A tryptophan in a helix of bacterial phosphoglycolate phosphatase marks the site addressed here by a 116-residue nanobody. All structures and outcomes are computed rather than measured, with effects on binding inferred from modelled complexes.

Target sequence: MPIQIVIFDCDGVMFDTAGINRAYYNRVMTYMGRPEMTEEQFAYVHAHTGDESIAFLFEDERSFREAQAFRQTLDYMEFIPDMVMEPHLKPLIKTLRPRYKTAVVTNRTDTMPAIISEFDLKRDFDMVVTAWDVQNPKPDPEGLIKVLNHFRLSPEEAIYVGDTHVDEAASSAARVTFVAYANPGLNAAYHIHSLDEIRNIVR

Starting nanobody: EVQLVESGGGLVQPGRSLTLSCAASGFAFSVYSMGWYRQAPGKQRELVAAISKDRIEYADSVKGRFTISRDNAKNSIYLQMNSLRPEDTALYYCAAAEEGKPKIYWGQGTQVTVSS

Modelled complex:
């Protein structure tokens, strides 16, 4: 089946978000008079909820409450300008469109429009599906199926580019070909380290 | 333990108004994006309104009639529903989500019935 649409995850695919997540929680560490996170601490924080992360970093009740109070004063939107866009995203989209449809399926909610605006991505995607647009976010296939139905495409006409087991599961359940970005541990039809490699897949 | 408790639903005549409230606990409230969803009989749950720190979004069907608001001091969001119509009849849910996480927390819902 000829590919008609390329669907992207946001975090870990379109953008490297490790840096802003590190900066965000290090702002809390600095406020609390603590050294910046070790790599081991960041690995936990990057993989868990914000509430779990603060509990992990600040084990005693007083420190936990103080850190949580400060975290509530932070604005995640302040960190968005420092997100690092994958260097081949824009050139790839320029090559793909208008021949191929392009879409985003993300578990982000209200920050996704801000990211689109900040990085001037409005014209780069034919459709953007956030977690607010579905009843069941990834790993549920609903978001991917919503994209397919919108364009009246079969799963065999699409690829989904993701970087986590959440993306792998959603793609498998939707029967969409999965392209793993920079994560060799995933079960995927294709493994890439750069978005420009998508050109070789959709040919 | 995350809890979201809706209130303010009821039976109301077309053209009238209701205010829904959602009280939240168990998470760092102001960090989360909050929203109202609704589910009419036989239909899928749909987003009605969402509010973050900086942005408010509405479904097209409710723009100009519904207003979402947030009070971080009370850990609460509200939905002011004006000019109610029979098609607004649904079970209304409060929802909370942290960016980039697959989990959406849901309340139990409060019924709104618009009928003469």
């Amino acid at each position: 089946m000829p590919i008609q649409i390329v669907i992207f995850d946001c975090d870990g695919v379109m953008f490297d978000t490790a840096g802003i997540n590190r900066a965000y929680y290090n702002r809390v560490m600095t406020y609390m008079g603590r050294p910046e996170m070790t790599e081991e601490q960041f690995a936990y924080v990057h993989a868990h909820t914000g509430d779990e992360s603060i509990a992990f970093l600040f084990e005693d009740e007083r420190s936990f409450r103080e850190a949580q109070a400060f975290r509530q004063t932070l604005d995640y939107m302040e960190f968005i300008p420092d997100m690092v866009m994958e260097p081949h995203l824009k050139p790839l989209i320029k090559t793909l469109r208008p021949r191929y449809k392009t879409a985003v399926v993300t578990n982000r909610t209200d920050t996704m429009p801000a990211i689109i605006s900040e990085f001037d991505l409005k014209r780069d995607f034919d459709m953007v599906v956030t977690a607010w647009d579905v009843q069941n976010p990834k790993p549920d296939p609903e978001g991917l199926i919503k994209v397919l139905n919108h364009f009246r495409l079969s799963p065999e006409e699409a690829i989904y580019v993701g970087d986590t087991h959440v993306d792998e599961a959603a793609s498998s359940a939707a029967r969409v070909t999965f392209v793993a970005y920079a994560n060799p541990g995933l079960n995927a039809a294709y493994h890439i380290h750069s978005l420009d490699e998508i050109r070789n897949i959709v040919r | 333990e995350v809890q979201l408790v809706e209130s303010g639903g009821g039976l109301v005549q077309p053209g009238r108004s209701l205010t829904l409230s959602c009280a939240a606990s168990g998470f760092a409230f102001s960090v989360y994006s909050m929203g109202w969803y609704r589910q009419a009989p036989g239909k899928q749950r749909e987003l009605v309104a969402a509010i973050s720190k900086d942005r408010i979004e509405y479904a097209d069907s409710v723009k100009g009639r519904f207003t979402i608001s947030r009070d971080n001091a009370k850990n609460s969001i509200y939905l002011q529903m004006n000019s109610l119509r029979p098609e607004d009849t649904a079970l209304y849910y409060c929802a909370a989500a942290e960016e980039g996480k697959p989990k959406i927390y849901w309340g139990q819902g409060t019924q709104v019935t618009v009928s003469s």

Numbering runs sequentially along each chain, not by an antibody scheme. Initially, the binder's framework and CDR3 surround target Trp132, CDR1 meets target Asp51, Arg71 and Gln72, and CDR2 and CDR3 converge around target Asp110. Each mutant carries swaps in the binder and is compared with the reference, the best design so far.

Grafting E99D and P102S onto the starting design improves its predicted grip. The shorter Asp99 keeps the salt bridge to target Arg108 and hydrogen bonds to Thr109 and Thr111. Where proline only grazes the target, Ser102 hydrogen-bonds to its Asn107 and Lys138 backbone, and binder Gly100 gains a backbone bond to that asparagine. These bonds may explain the gain, though neither swap is isolated. Both enter the reference.

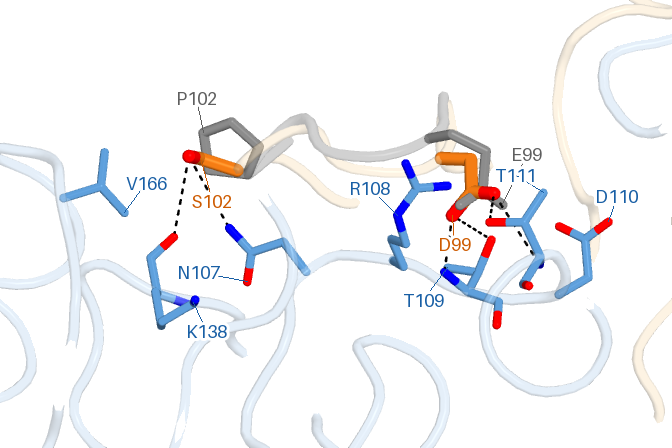
E99D and P102S near target Asn107, Arg108 and Lys138, with old side chains gray, new ones orange and target residues blue. Here and below, any dashes link polar atoms that lie close in one sampled model; the text follows the consensus of the predictions, so the two can differ.

The S30H and S102W mutant shows greatly reduced predicted binding. In the reference, Ser30 hydrogen-bonds to target Gln72, and Ser102 to target Asn107 and Lys138. The mutant cannot be placed reliably, so crowding by the larger rings is only a possible cause.

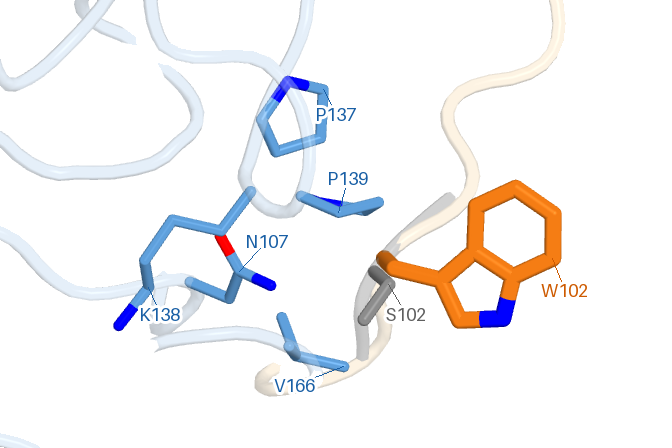
S102W beside target Asn107, Lys138 and Val166.

Together, R55Y and I104M push predicted binding sharply upward. Arg55 makes only glancing contact, whereas Tyr55 rests against target Asp110, Pro113 and Trp132. Met104 keeps isoleucine's contact with target Pro137 and also reaches Ala131. A flat ring and a flexible nonpolar chain plausibly cover this patch better, although binder Tyr37 and Leu47 lose their packing against the tryptophan. Both swaps are carried forward, their separate shares unknown.

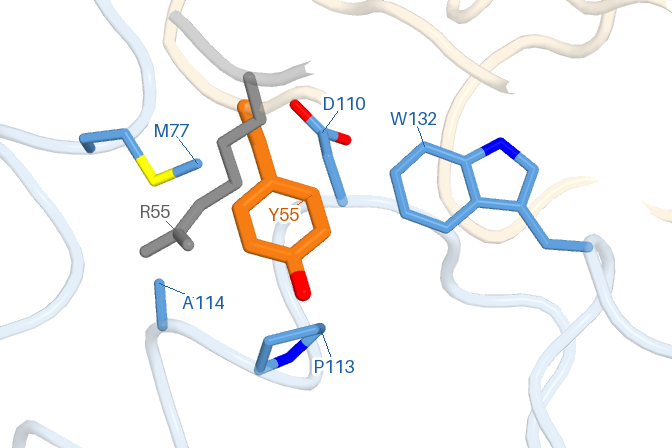
R55Y with target Asp110, Pro113 and Trp132.

With S52R and D99L in place, the target is predicted to be engaged far worse than by the reference. No dependable arrangement emerges. Leucine cannot reproduce the polar bonds from Asp99 to target Arg108, Thr109 and Thr111, and arginine may be too long where Ser52 bonds to target Asp110.

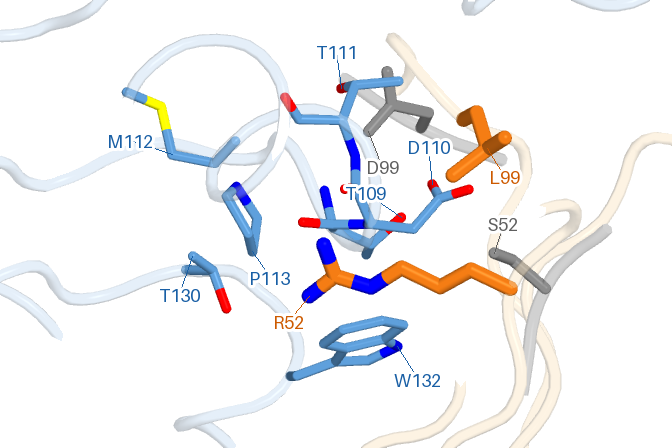
S52R and D99L laid onto the earlier design's pose, near target Thr109, Asp110 and Thr111.

Carrying S33D and K101S, the binder is impaired in modelled binding. Asp33 trades serine's hydrogen bond to target Trp132 for one to Thr109 and brings negative charge near target Asp110. Ser101 loses lysine's bond to the target His48 backbone and most of its contact with Thr49. CDR1 also loses backbone-mediated bonds to target Gln72. Either swap could contribute.

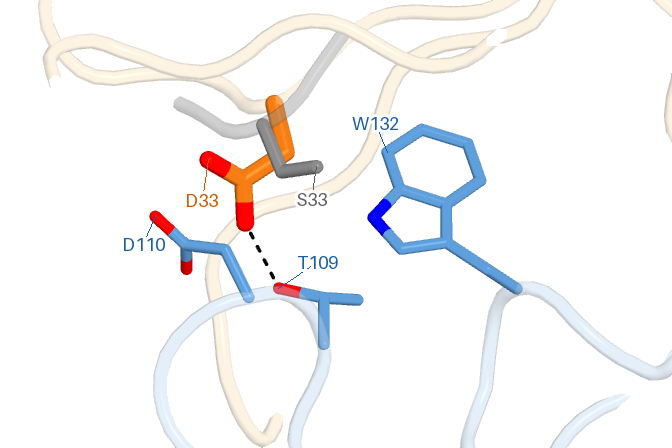
S33D among target Thr109, Asp110 and Trp132.

Carrying A28D and S33D, the binder is expected to attach much less firmly. Asp28 replaces alanine's packing against target Gln72 with a hydrogen bond but lies near target Asp51, while Asp33 again approaches target Asp110. Repulsion at both places is plausible, and binder Phe29 and Ser30 lose backbone-mediated bonds to target Gln72.

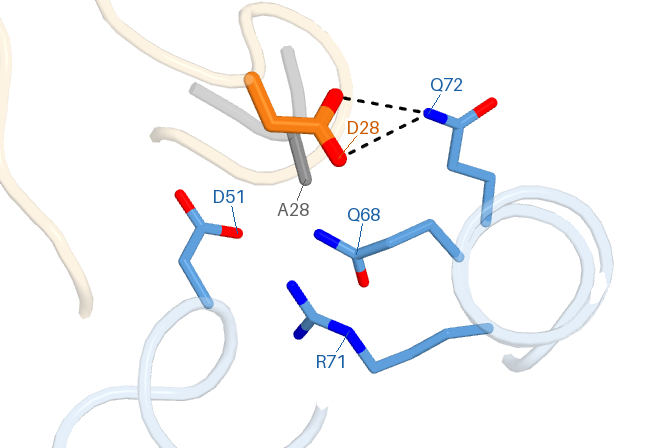
A28D near target Asp51 and Gln72.

Grafting S102I onto the reference greatly loosens its predicted grip. Isoleucine touches target Val166 but has no hydroxyl to bond with target Asn107 and the Lys138 backbone. Binder Lys53 also loses its bond to target Leu74. This single swap suggests that position 102 needs a small hydrogen-bonding side chain, consistent with the proline and tryptophan designs.

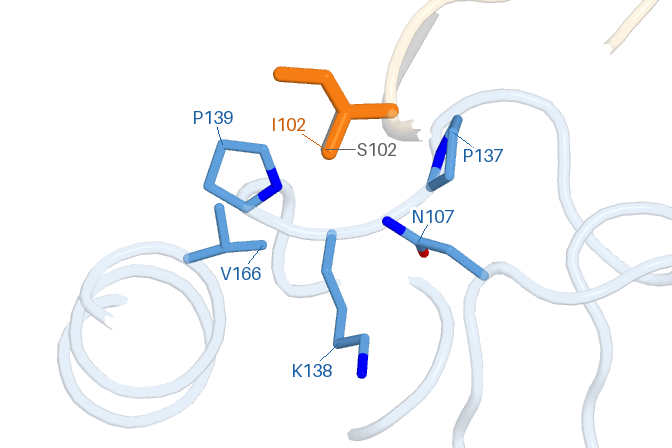
S102I with target Asn107, Lys138 and Val166.

The A28S and M104W mutant shows much weaker computed binding. Ser28 exchanges packing against target Gln72 for hydrogen bonds to Asp51 and Gln68, and Trp104 adds target Thr109 and Trp132 to methionine's contacts. However, the backbone-mediated bonds between CDR1 and target Gln72 disappear, so the new contacts may come at the cost of how that loop sits.

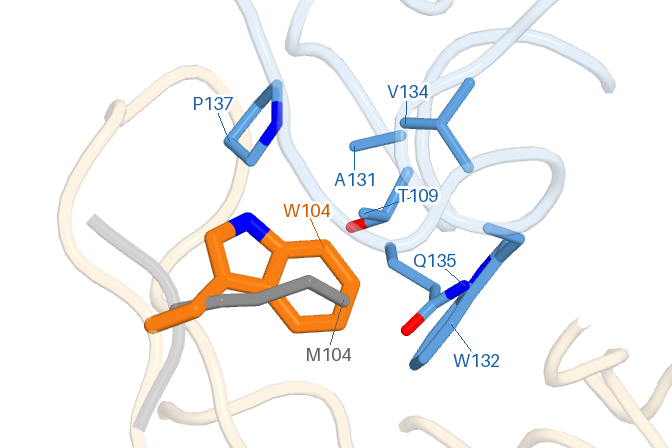
M104W beside target Thr109, Ala131, Trp132 and Pro137.

Combined, E98I and G100R drive predicted binding steeply downward. Isoleucine removes the carboxylate with which Glu98 pairs with target Arg71 and bonds to the Gly50 backbone. Arginine adds bulk where Gly100 lies backbone to backbone with target Asn107. Without a trustworthy model of the complex, both explanations remain tentative.

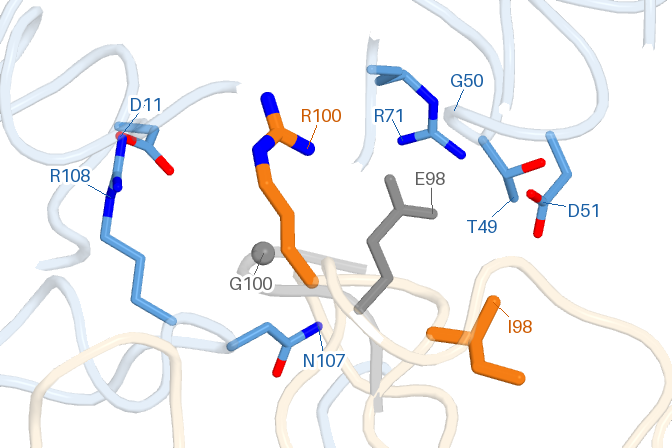
E98I and G100R laid onto the earlier design's pose, near target Gly50, Arg71 and Asn107.

With S33D alone in place, modelled engagement of the target is far worse than in the reference. Asp33 again bonds to target Thr109 instead of Trp132 and sits near target Asp110, suggesting charge repulsion. Binder Phe29 and Lys53 also lose hydrogen bonds. This swap thus suffices for a large penalty, and the contacts do not explain the milder loss alongside K101S.

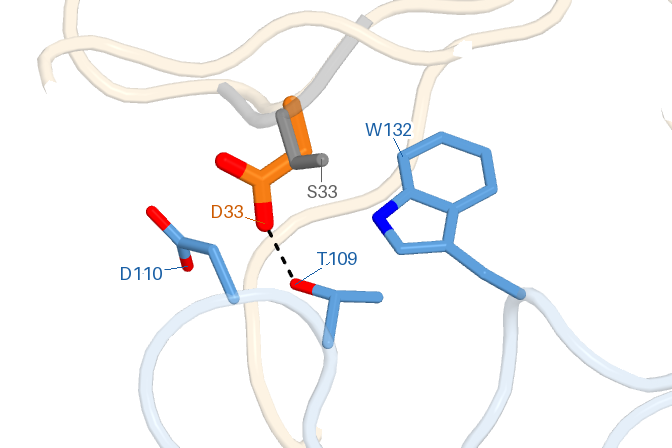
S33D with target Thr109, Asp110 and Trp132.

Carrying S33A and G100T, the binder falls below the reference in predicted binding. Ala33 touches target Asp110 and Trp132 but cannot make serine's hydrogen bond. Thr100 keeps the backbone bond to target Asn107 and adds contact with Arg108, yet binder Ser102 loses its bond to that asparagine. Either missing bond may matter.

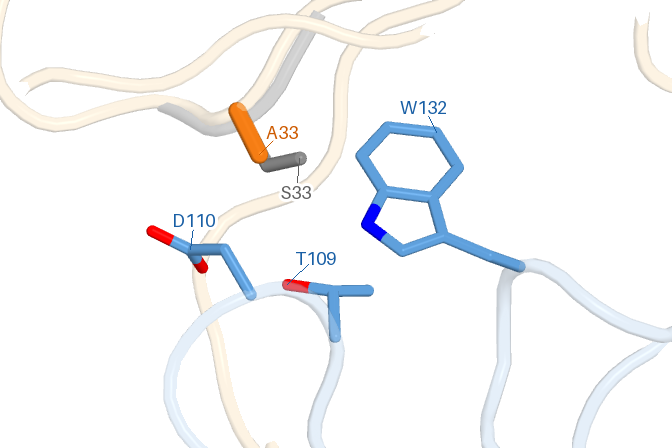
S33A near target Thr109, Asp110 and Trp132.

Carrying D54G and D99R, the binder is expected to attach less firmly. Gly54 removes a negative charge near target Asp75 but gives up contact with Met77. Arg99 leaves target Arg108 and Thr109 and forms salt bridges with target Asp75 and Asp110, while binder Ser33 loses its hold on target Trp132. The new charge pairs apparently do not compensate for these losses.

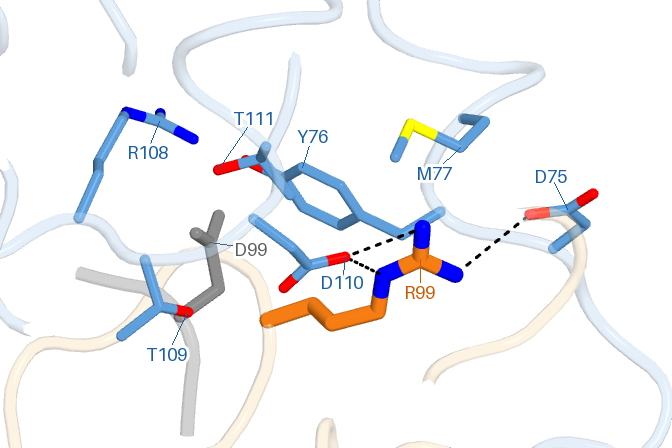
D99R among target Asp75, Arg108 and Asp110.

Grafting A28Y onto the reference loosens its modelled grip. Tyrosine keeps alanine's contact with target Gln72 and extends to Phe64 and Gln68, but binder Phe29 and Ser30 lose their backbone-mediated bonds to target Gln72. The same loss appears in the Asp28 and Ser28 mutants, suggesting that alanine best lets CDR1 settle against this helix.

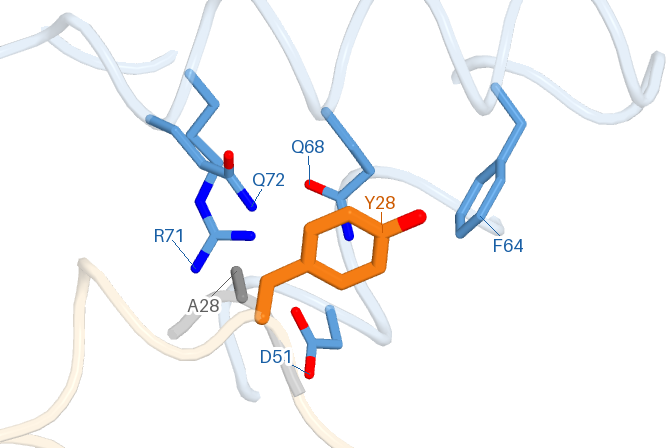
A28Y beside target Phe64, Gln68 and Gln72.

The V31L mutant shows reduced predicted binding. Leucine contacts target Arg71 and Gln72 just as valine does, yet the same bonds from binder Phe29 and Ser30 are lost. One extra carbon and a different branch point may be enough to shift the loop.

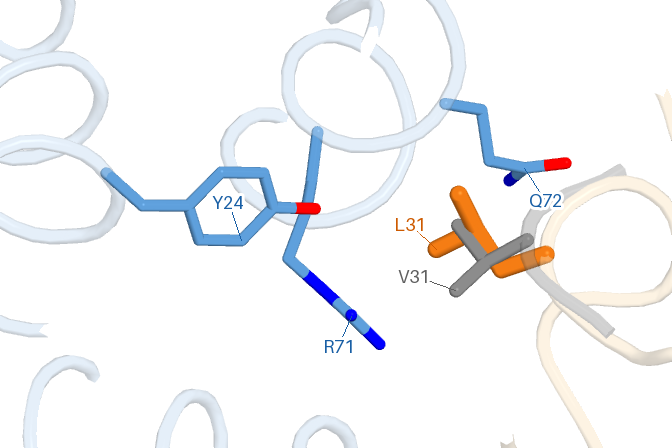
V31L with target Tyr24, Arg71 and Gln72.

On its own, A97I pushes predicted binding upward. Alanine only brushes target Thr109, whereas isoleucine reaches target Pro137, which binder Met104 also contacts. No other contacts are gained or lost, so the larger nonpolar side chain probably fills spare room without disturbing its neighbours. The swap joins the reference.

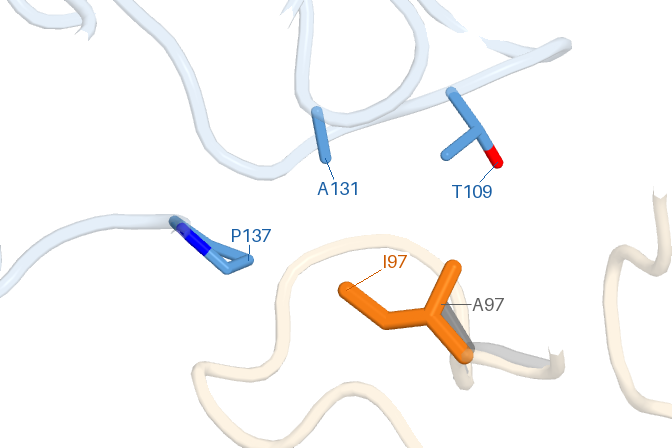
A97I near target Thr109, Ala131 and Pro137.

With S52D and D99M in place, predicted engagement is far poorer than in the new reference. The binder finds no reliable placement. Asp52 would set a carboxylate against target Asp110, where serine makes a hydrogen bond, and Met99 would forfeit the salt bridge to target Arg108. Either could account for the drop.

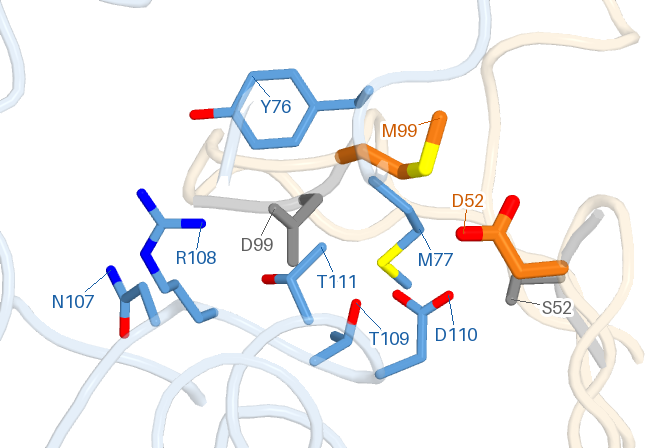
S52D and D99M with target Arg108, Thr109, Asp110 and Thr111.

Carrying A50M and D99Y, the binder is severely impaired in computed binding. The complex is too uncertain for new contacts to be assigned. Methionine may crowd target Trp132, against which Ala50 rests, and tyrosine lacks the charge and compactness that seem to suit Asp99 to target Arg108, Thr109 and Thr111.

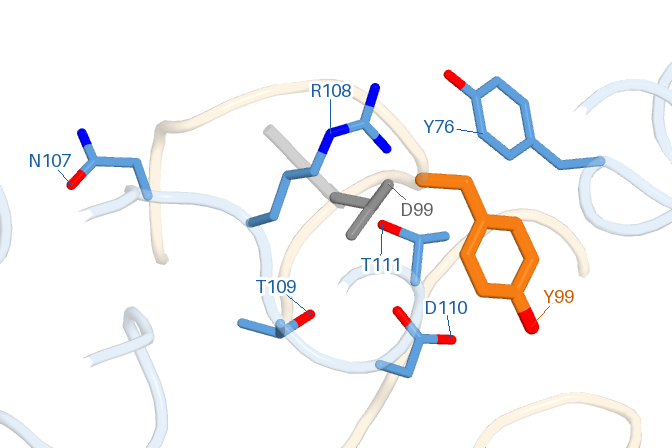
D99Y beside target Arg108, Thr109 and Thr111.

The best design overall carries R55Y, A97I, E99D, P102S and I104M. Its interface is modelled with confidence, and its predicted binding is far better than that of the starting nanobody.

Final sequence: EVQLVESGGGLVQPGRSLTLSCAASGFAFSVYSMGWYRQAPGKQRELVAAISKDYIEYADSVKGRFTISRDNAKNSIYLQMNSLRPEDTALYYCAAIEDGKSKMYWGQGTQVTVSS

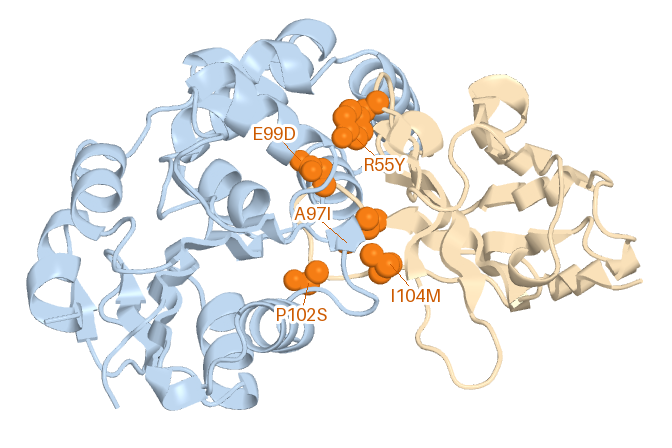
The final complex, with the target pale blue, the binder pale orange and side chains that differ from the start as orange spheres.

The predictions favor a binder that meets the target's Asn107 to Thr111 stretch with compact, mostly polar residues. These are aspartate at binder position 99 for target Arg108, glycine at 100 and serine at 102 for target Asn107, and serines at 33 and 52 near target Asp110. They also favor keeping binder Glu98 opposite target Arg71. Around target Pro113, Ala131, Trp132 and Pro137, they favor an aromatic ring at binder position 55 and medium-sized nonpolar chains at 97 and 104. In CDR1, Ala28 and Val31 appear to preserve the bonds from binder Ser30 to target Gln72. Single swaps support the preferences at 28, 31, 33, 97 and 102, while the others rest on paired changes.

The predictions argue against new acidic residues near target Asp110 or Asp51, removal of the carboxylate at binder position 99, and added bulk at 28, 31 or 102. Extra packing seems most useful where it fills open space beside the target's nonpolar patch and leaves the hydrogen bonds to target Gln72 and Asn107 intact.